# Tuning a minibinder against a Lactobacillales DUF4231 protein

The target is a DUF4231 domain-containing protein from Lactobacillales. Its binding site is almost entirely helical, running from a charged patch studded with aromatic side chains to a largely hydrophobic surface.

Target sequence: MAKMDEKNYIKFRLTDEIDWYDKKSMYHQKIFKRWKISSIISTTLIAPLTSTILMMHWMIYTISFLAAYSIFVESILSLLRYQDLWTSYRHICELLKKEKYMYLTKTGVYRDAELPFQDLVERCETIISSENINWTNLNQNKKEDKNK

Starting minibinder, 94 residues: SEKKKELIIKIFALIQLILFAIILIIELLKNLKFTRKEKKYYKKKAEEGSESGKLRGKEAEKEEKKILLMIARNKAFIAENVKKVKELVKELAQ

Modelled complex:
Amino acid sequence: MAKMDEKNYIKFRLTDEIDWYDKKSMYHQKIFKRWKISSIISTTLIAPLTSTILMMHWMIYTISFLAAYSIFVESILSLLRYQDLWTSYRHICELLKKEKYMYLTKTGVYRDAELPFQDLVERCETIISSENINWTNLNQNKKEDKNK
Amino acid sequence: SEKKKELIIKIFALIQLILFAIILIIELLKNLKFTRKEKKYYKKKAEEGSESGKLRGKEAEKEEKKILLMIARNKAFIAENVKKVKELVKELAQ
Repeated sequence: MAKMDEKNYIKFRLTDEIDWYDKKSMYHQKIFKRWKISSIISTTLIAPLTSTILMMHWMIYTISFLAAYSIFVESILSLLRYQDLWTSYRHICELLKKEKYMYLTKTGVYRDAELPFQDLVERCETIISSENINWTNLNQNKKEDKNK
Repeated sequence: SEKKKELIIKIFALIQLILFAIILIIELLKNLKFTRKEKKYYKKKAEEGSESGKLRGKEAEKEEKKILLMIARNKAFIAENVKKVKELVKELAQ
């Protein structure tokens, strides 16, 4: 009974959540880095291209586009919150991995724990629950702050 | 000639906005594909009894609806501004 509950929790709950957070973190990291690099390249090109305006007047349109693109990228990154989601999910993923490995090796909190599996479940579910509560509260607090 | 310069500037600005909206739709379509894969995966996990699968499946459904709404808004924006560009090009050709 206890062995089956422990195996089921680690396999079907803890490992699934670690995998979910890892996948979400990597997905948002890749997108954020791709957009951010393109914005940096666009912004960096403006200065050297500005010196060519006197030779090629149509370069004004190219420089204008590069500036507008950089602003657009920053707006997308803010709207879709790629950086916040990337770092938040990575943090939770690493916390859960740490708890899993410390439990399996019986180190830290689990070394002298009277009921180490119950401690594992409580600590991991607290970590997962704090992520869900924080996300919901951020959306609600944003609306309340605007009303104030 | 001044009128033609004004038309060219307006056309350039509208084309720029259309291009940005297209780029955003492409990104949203990629997000939609990823979200739909997640929705399928976690609904299957929920049928297997995973408590995590129930929660993540509902989150994926909400995200899918949000993405579809943003795509629809951007499609309408593109359609409206393409009409404006066509009208300005006709005026410029006179």

The binder lays its first helix along this site, while its second helix meets the charged end around target Glu17. All structures and changes in binding here come from computation, not measurement. Each trial is compared with the parent sequence, the best design up to that point.

## Trial 1: K30E

The K30E variant is predicted to bind better. Binder Lys30, on the first helix, puts a positive charge near target Arg34. Glutamate turns that likely repulsion into a salt bridge, and binder Glu27 also settles against target Ile31. The mutation is carried forward.

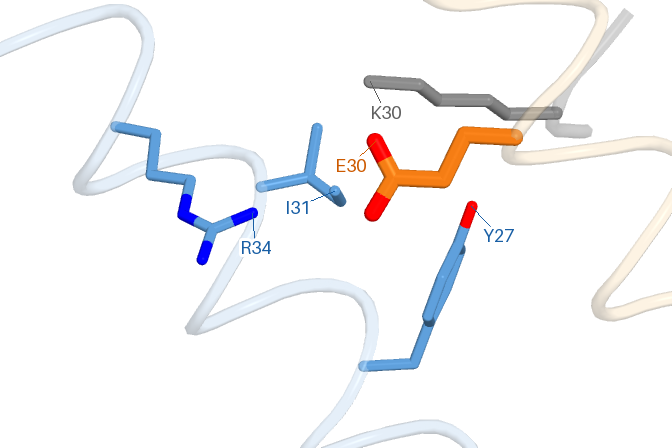
K30E beside target Tyr27, Ile31 and Arg34, with the old side chain gray, the new one orange and target residues blue. These views use one predicted model apiece and draw its polar contacts as dashes; some don't hold up in repeat predictions, and the text doesn't count them.

## Trial 2: E27Q and N31D

The takeaway for E27Q with N31D is that predicted binding improves greatly. In the parent sequence, Glu27 rests against target Ile31 and Trp35. Glutamine keeps that packing, extends it to target Tyr82, and hydrogen-bonds to target Arg34, Trp35 and Tyr82. One turn along, binder Asp31 retains asparagine's hydrogen bonds to target Tyr27 and Tyr82 and adds packing against the latter.

In effect, an acid and an amide trade places, which may suit the local hydrogen-bond partners better. Neither mutation can take sole credit, and both are kept.

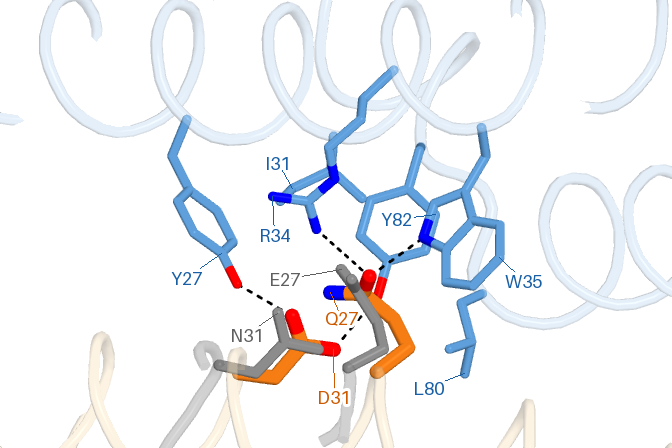
E27Q and N31D among target Tyr27, Ile31, Arg34, Trp35, Leu80 and Tyr82.

## Trial 3: L24I and E30Y

This variant combines L24I and E30Y, and the computed effect is destabilizing for binding. Binder Ile24 keeps leucine's contact with target Ile76 and adds target Phe72. Binder Tyr30, however, gives up the salt bridge to target Arg34 and only grazes target Tyr27. The lost charge pair is the likelier cause, and neither mutation is retained.

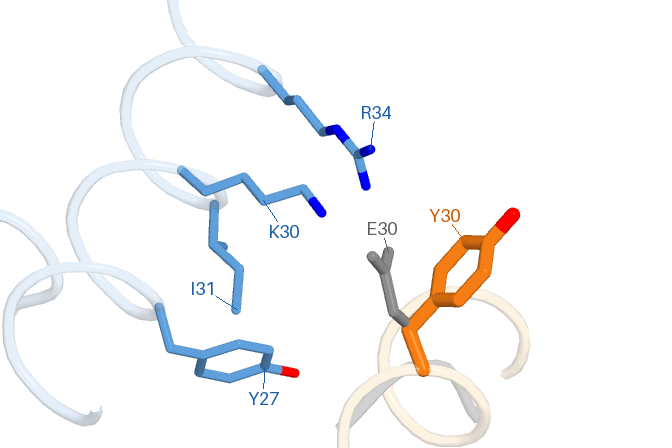
E30Y near target Tyr27, Lys30, Ile31 and Arg34.

## Trial 4: Q27E and E51L

Once Q27E and E51L are in the sequence, affinity is expected to be lower. Binder Glu27 forms a salt bridge with target Arg34 but loses glutamine's packing against target Tyr82. With binder Glu30 already available to that arginine, a second acid may add little. On the second helix, binder Leu51 makes only marginal contact, like the glutamate before it. The two effects cannot be separated, and the parent sequence stands.

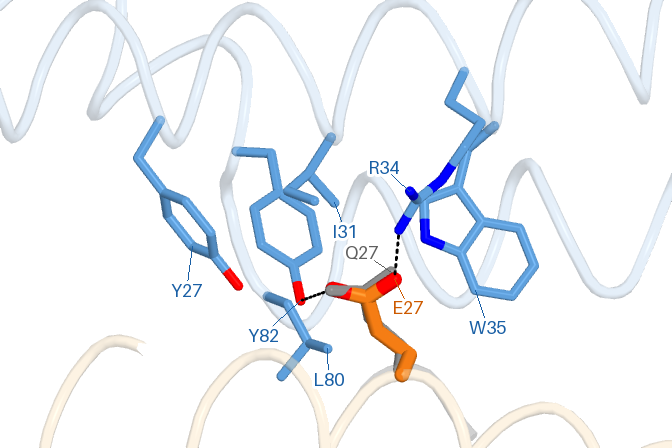
Q27E among target Ile31, Arg34, Trp35 and Tyr82.

## Trial 5: F34D and R56L

For the F34D and R56L variant, the predicted verdict is strongly detrimental. No reliable bound arrangement emerges, so we can only consider what is removed. Binder Phe34 lies against target Tyr27, while binder Arg56, on the second helix, pairs with target Glu17, rests on target Trp20 and hydrogen-bonds to target Tyr21. Leucine cannot replace those polar interactions, and aspartate is a poor substitute for a ring. Both are dropped.

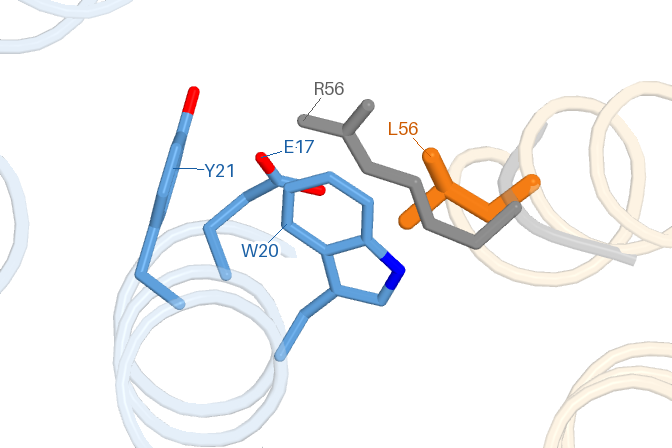
R56L, laid onto the parent's pose, with target Glu17, Trp20 and Tyr21.

## Trial 6: S52A

With S52A, modelled binding holds about steady. Binder Ala52, on the second helix, loses serine's hydrogen bond to target Glu17, but keeps the backbone bond to target Phe12 and the packing against target Asp16 and Glu17. The hydroxyl appears dispensable, though the parent sequence retains serine.

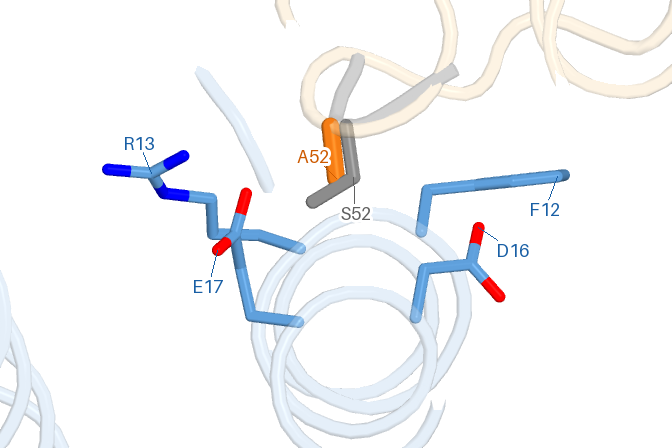
S52A beside target Phe12, Arg13, Asp16 and Glu17.

## Trial 7: D31V

The mutation is D31V, and it is predicted to be strongly destabilizing for binding. Binder Asp31 hydrogen-bonds to target Tyr27 and Tyr82, whereas valine merely brushes the first. Its side chain offers a tyrosine hydroxyl no partner, which probably explains much of the loss. Aspartate stays.

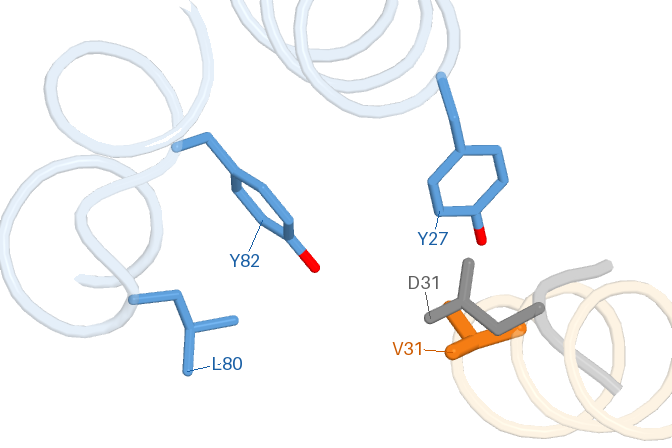
D31V with target Tyr27, Leu80 and Tyr82.

## Trial 8: I23K

With I23K in place, expected affinity falls. Binder Ile23 nestles among target Trp35, Tyr69 and Ile76, and lysine keeps only the tyrosine contact. Binder Leu19 also loses target Phe65, and binder Gln27 loses target Ile31. A charge seems ill suited to this hydrophobic stretch, and isoleucine is retained.

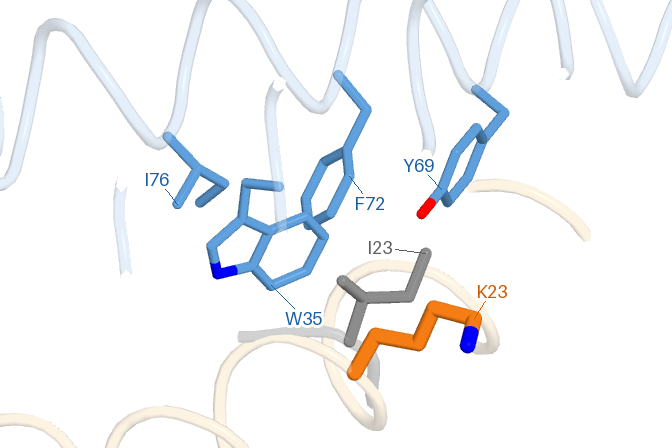
I23K among target Trp35, Tyr69, Phe72 and Ile76.

## Trial 9: S50R and R56L

Modelling S50R with R56L gives a strongly detrimental verdict, and the binder cannot be placed with confidence. In the parent sequence, loop residue Ser50 hydrogen-bonds to target Asp16 and the backbone of target Phe12. Arginine may be too bulky there, but losing binder Arg56 could equally account for the result. Neither mutation is kept.

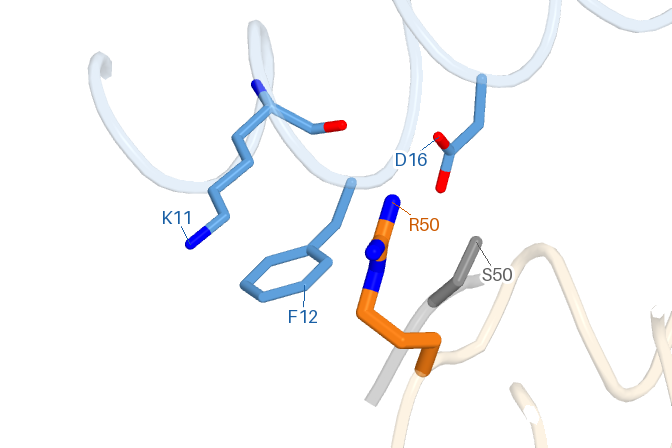
S50R, laid onto the parent's pose, with target Lys11, Phe12 and Asp16.

## Trial 10: F34K and R56K

The upshot of F34K with R56K is that predicted binding deteriorates sharply, again without a dependable pose. Lysine preserves the charge at binder position 56 but lacks arginine's flat, multiply hydrogen-bonding head, which may be needed among target Glu17, Trp20 and Tyr21. The ring of binder Phe34 disappears too, so the cause is ambiguous. The parent sequence is unchanged.

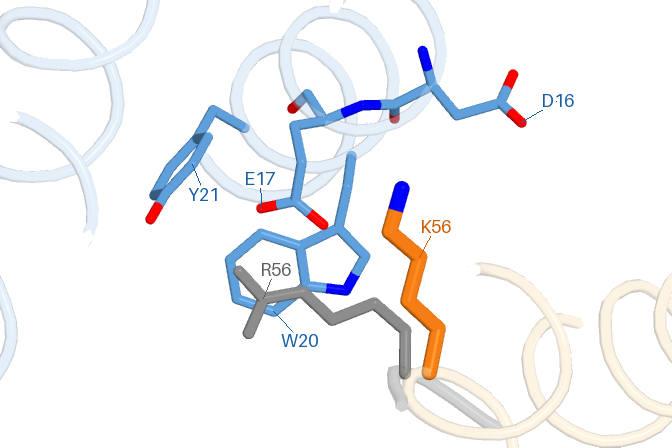
R56K, laid onto the parent's pose, with target Asp16, Glu17, Trp20 and Tyr21.

## Trial 11: D31I and E51W

Here the mutations are D31I and E51W, and the computed effect on binding is strongly destabilizing. The placement is too uncertain to read new contacts. Binder Glu51 has little contact to lose, while isoleucine cannot reproduce the side-chain hydrogen bonds from binder Asp31 to target Tyr27 and Tyr82. By analogy with valine, D31I is the main suspect. Both are discarded.

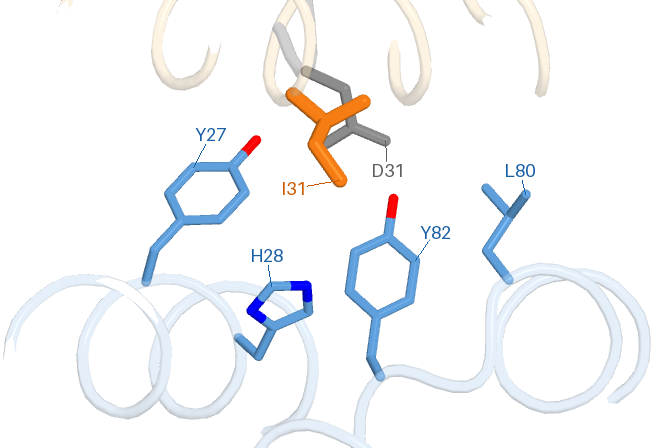
D31I, laid onto the parent's pose, with target Tyr27, His28, Leu80 and Tyr82.

## Trial 12: D31R and E48Q

Once D31R and E48Q are introduced, predicted affinity is far lower. Binder Arg31 loses aspartate's hydrogen bonds and only skims target Tyr27, Leu80 and Tyr82. Binder position 48, late in the first helix, hardly reaches target Phe12 with either side chain. The longer, oppositely charged residue at 31 is probably responsible, and the pair is dropped.

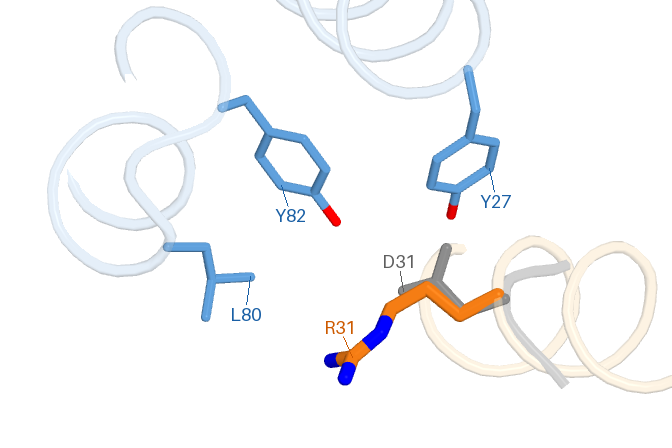
D31R near target Tyr27, Leu80 and Tyr82.

## Trial 13: F20L and E48M

The F20L and E48M variant comes out as detrimental to predicted binding. Binder Phe20 spans target Phe72, Ser75 and Ile76, whereas the smaller leucine reaches only the first. Binder Met48 remains at the fringe of target Phe12. Reduced hydrophobic coverage plausibly outweighs new polar contacts elsewhere, including a salt bridge from binder Glu30 to target Lys30. The parent sequence stays.

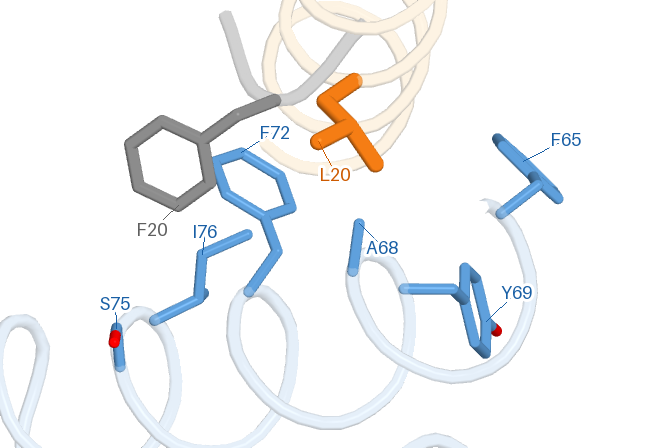
F20L facing target Phe65, Ala68, Tyr69, Phe72, Ser75 and Ile76.

## Trial 14: F34K

For F34K alone, modelled binding deteriorates. Binder Lys34 still touches target Tyr27, so the contacts do not readily explain this, although a flexible chain may pack less well than a ring. The loss is smaller than in trial 10, suggesting that R56K does additional harm there. Phenylalanine is retained.

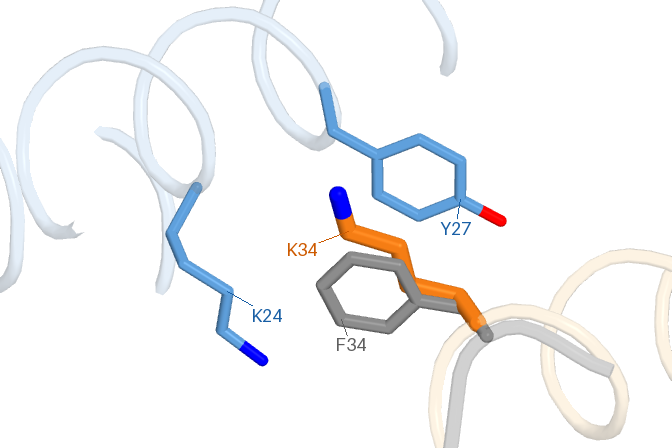
F34K with target Lys24 and Tyr27, the parent binder laid onto the variant's pose.

## Trial 15: D31Y

The single mutation D31Y is predicted to destabilize binding severely. The binder adopts a different pose, with its Tyr31 against target Lys36, Ile37 and Ile40, away from target Tyr27 and Tyr82. The ring apparently cannot stand in for a compact hydrogen-bond acceptor, and it is not kept.

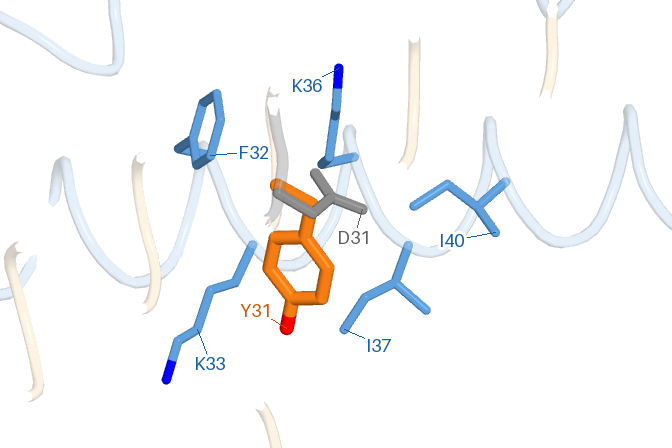
D31Y with target Lys36, Ile37 and Ile40, the parent binder laid onto the variant's pose.

## Trial 16: E38L and E51Y

With E38L and E51Y in the sequence, affinity is expected to be higher. On the first helix, binder Leu38 gives up a salt bridge to target Lys24 but packs against both target Lys23 and Lys24, presumably along their aliphatic stems. Binder Tyr51 turns a marginal position into one that lies against target Met4 and Arg13 and makes a backbone hydrogen bond to target Phe12. Either patch of added packing could explain the gain, and both mutations are carried forward.

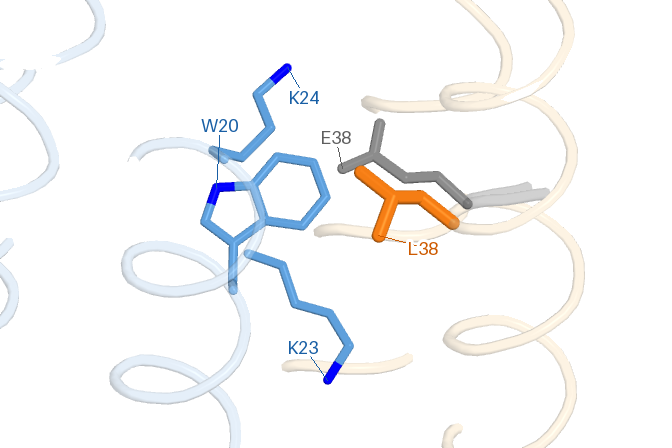
E38L beside target Trp20, Lys23 and Lys24.

## Trial 17: E30K and F34K

The computed verdict on E30K with F34K is strongly detrimental. Binder Lys30 loses the salt bridge to target Arg34, and binder Lys34 keeps target Tyr27 but loses target Lys24. Binder Gln27 also gives up its hydrogen bond to the arginine, and binder Leu38 leaves both target lysines. Two added positive charges probably repel this basic surface. Neither is retained.

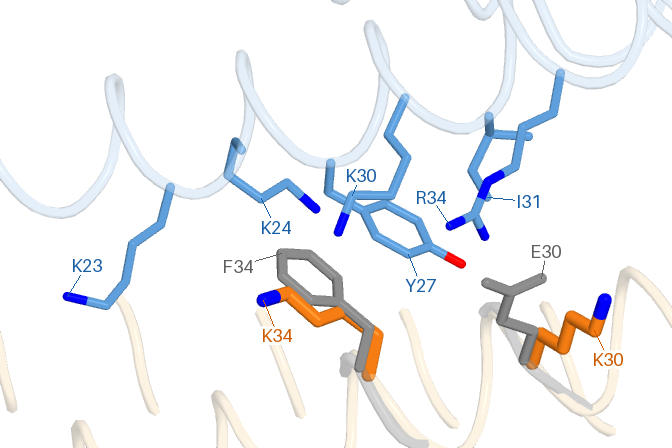
E30K and F34K with target Lys23, Lys24, Tyr27, Lys30, Ile31 and Arg34.

## The final design and what the target wants

The best design comes from trial 16 and carries E27Q, K30E, N31D, E38L and E51Y. It is predicted to bind far better than the start, with a confidently modelled interface.

Final sequence: SEKKKELIIKIFALIQLILFAIILIIQLLEDLKFTRKLKKYYKKKAEEGSYSGKLRGKEAEKEEKKILLMIARNKAFIAENVKKVKELVKELAQ

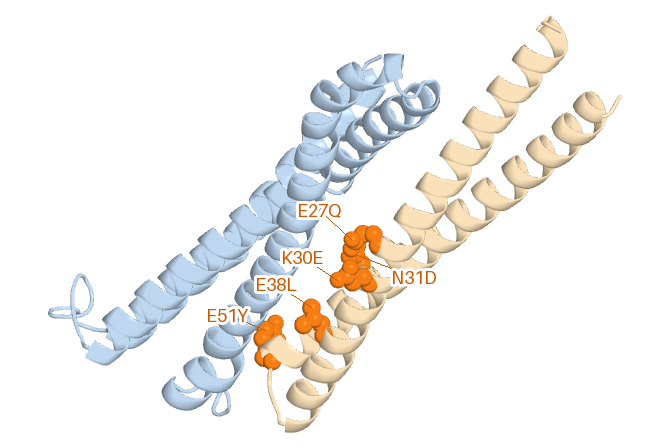
The final complex, with the target pale blue, the binder pale orange and side chains that differ from the start as orange spheres.

On the binder's first helix, the predictions favor hydrophobic Phe20 and Ile23 against the target surface around Phe72 and Trp35. The exact partners of binder Phe20 shift in better and worse variants alike, so those shifts say little. Next comes a polar cluster: binder Gln27 by target Trp35, an acid at binder position 30 for target Arg34, and a small acceptor, binder Asp31, for target Tyr27 and Tyr82. Binder Phe34 then covers target Tyr27, and binder Leu38 and Tyr51, supported only as a pair, extend the packing.

On the second helix, the predictions favor keeping binder Arg56 by target Glu17, Trp20 and Tyr21, although it is never mutated alone, while binder position 52 accepts serine or alanine. In the binder, they argue against lysine at 23, 30 or 34, probably against a smaller side chain at 20, and most consistently against hydrophobic or bulky replacements at 31.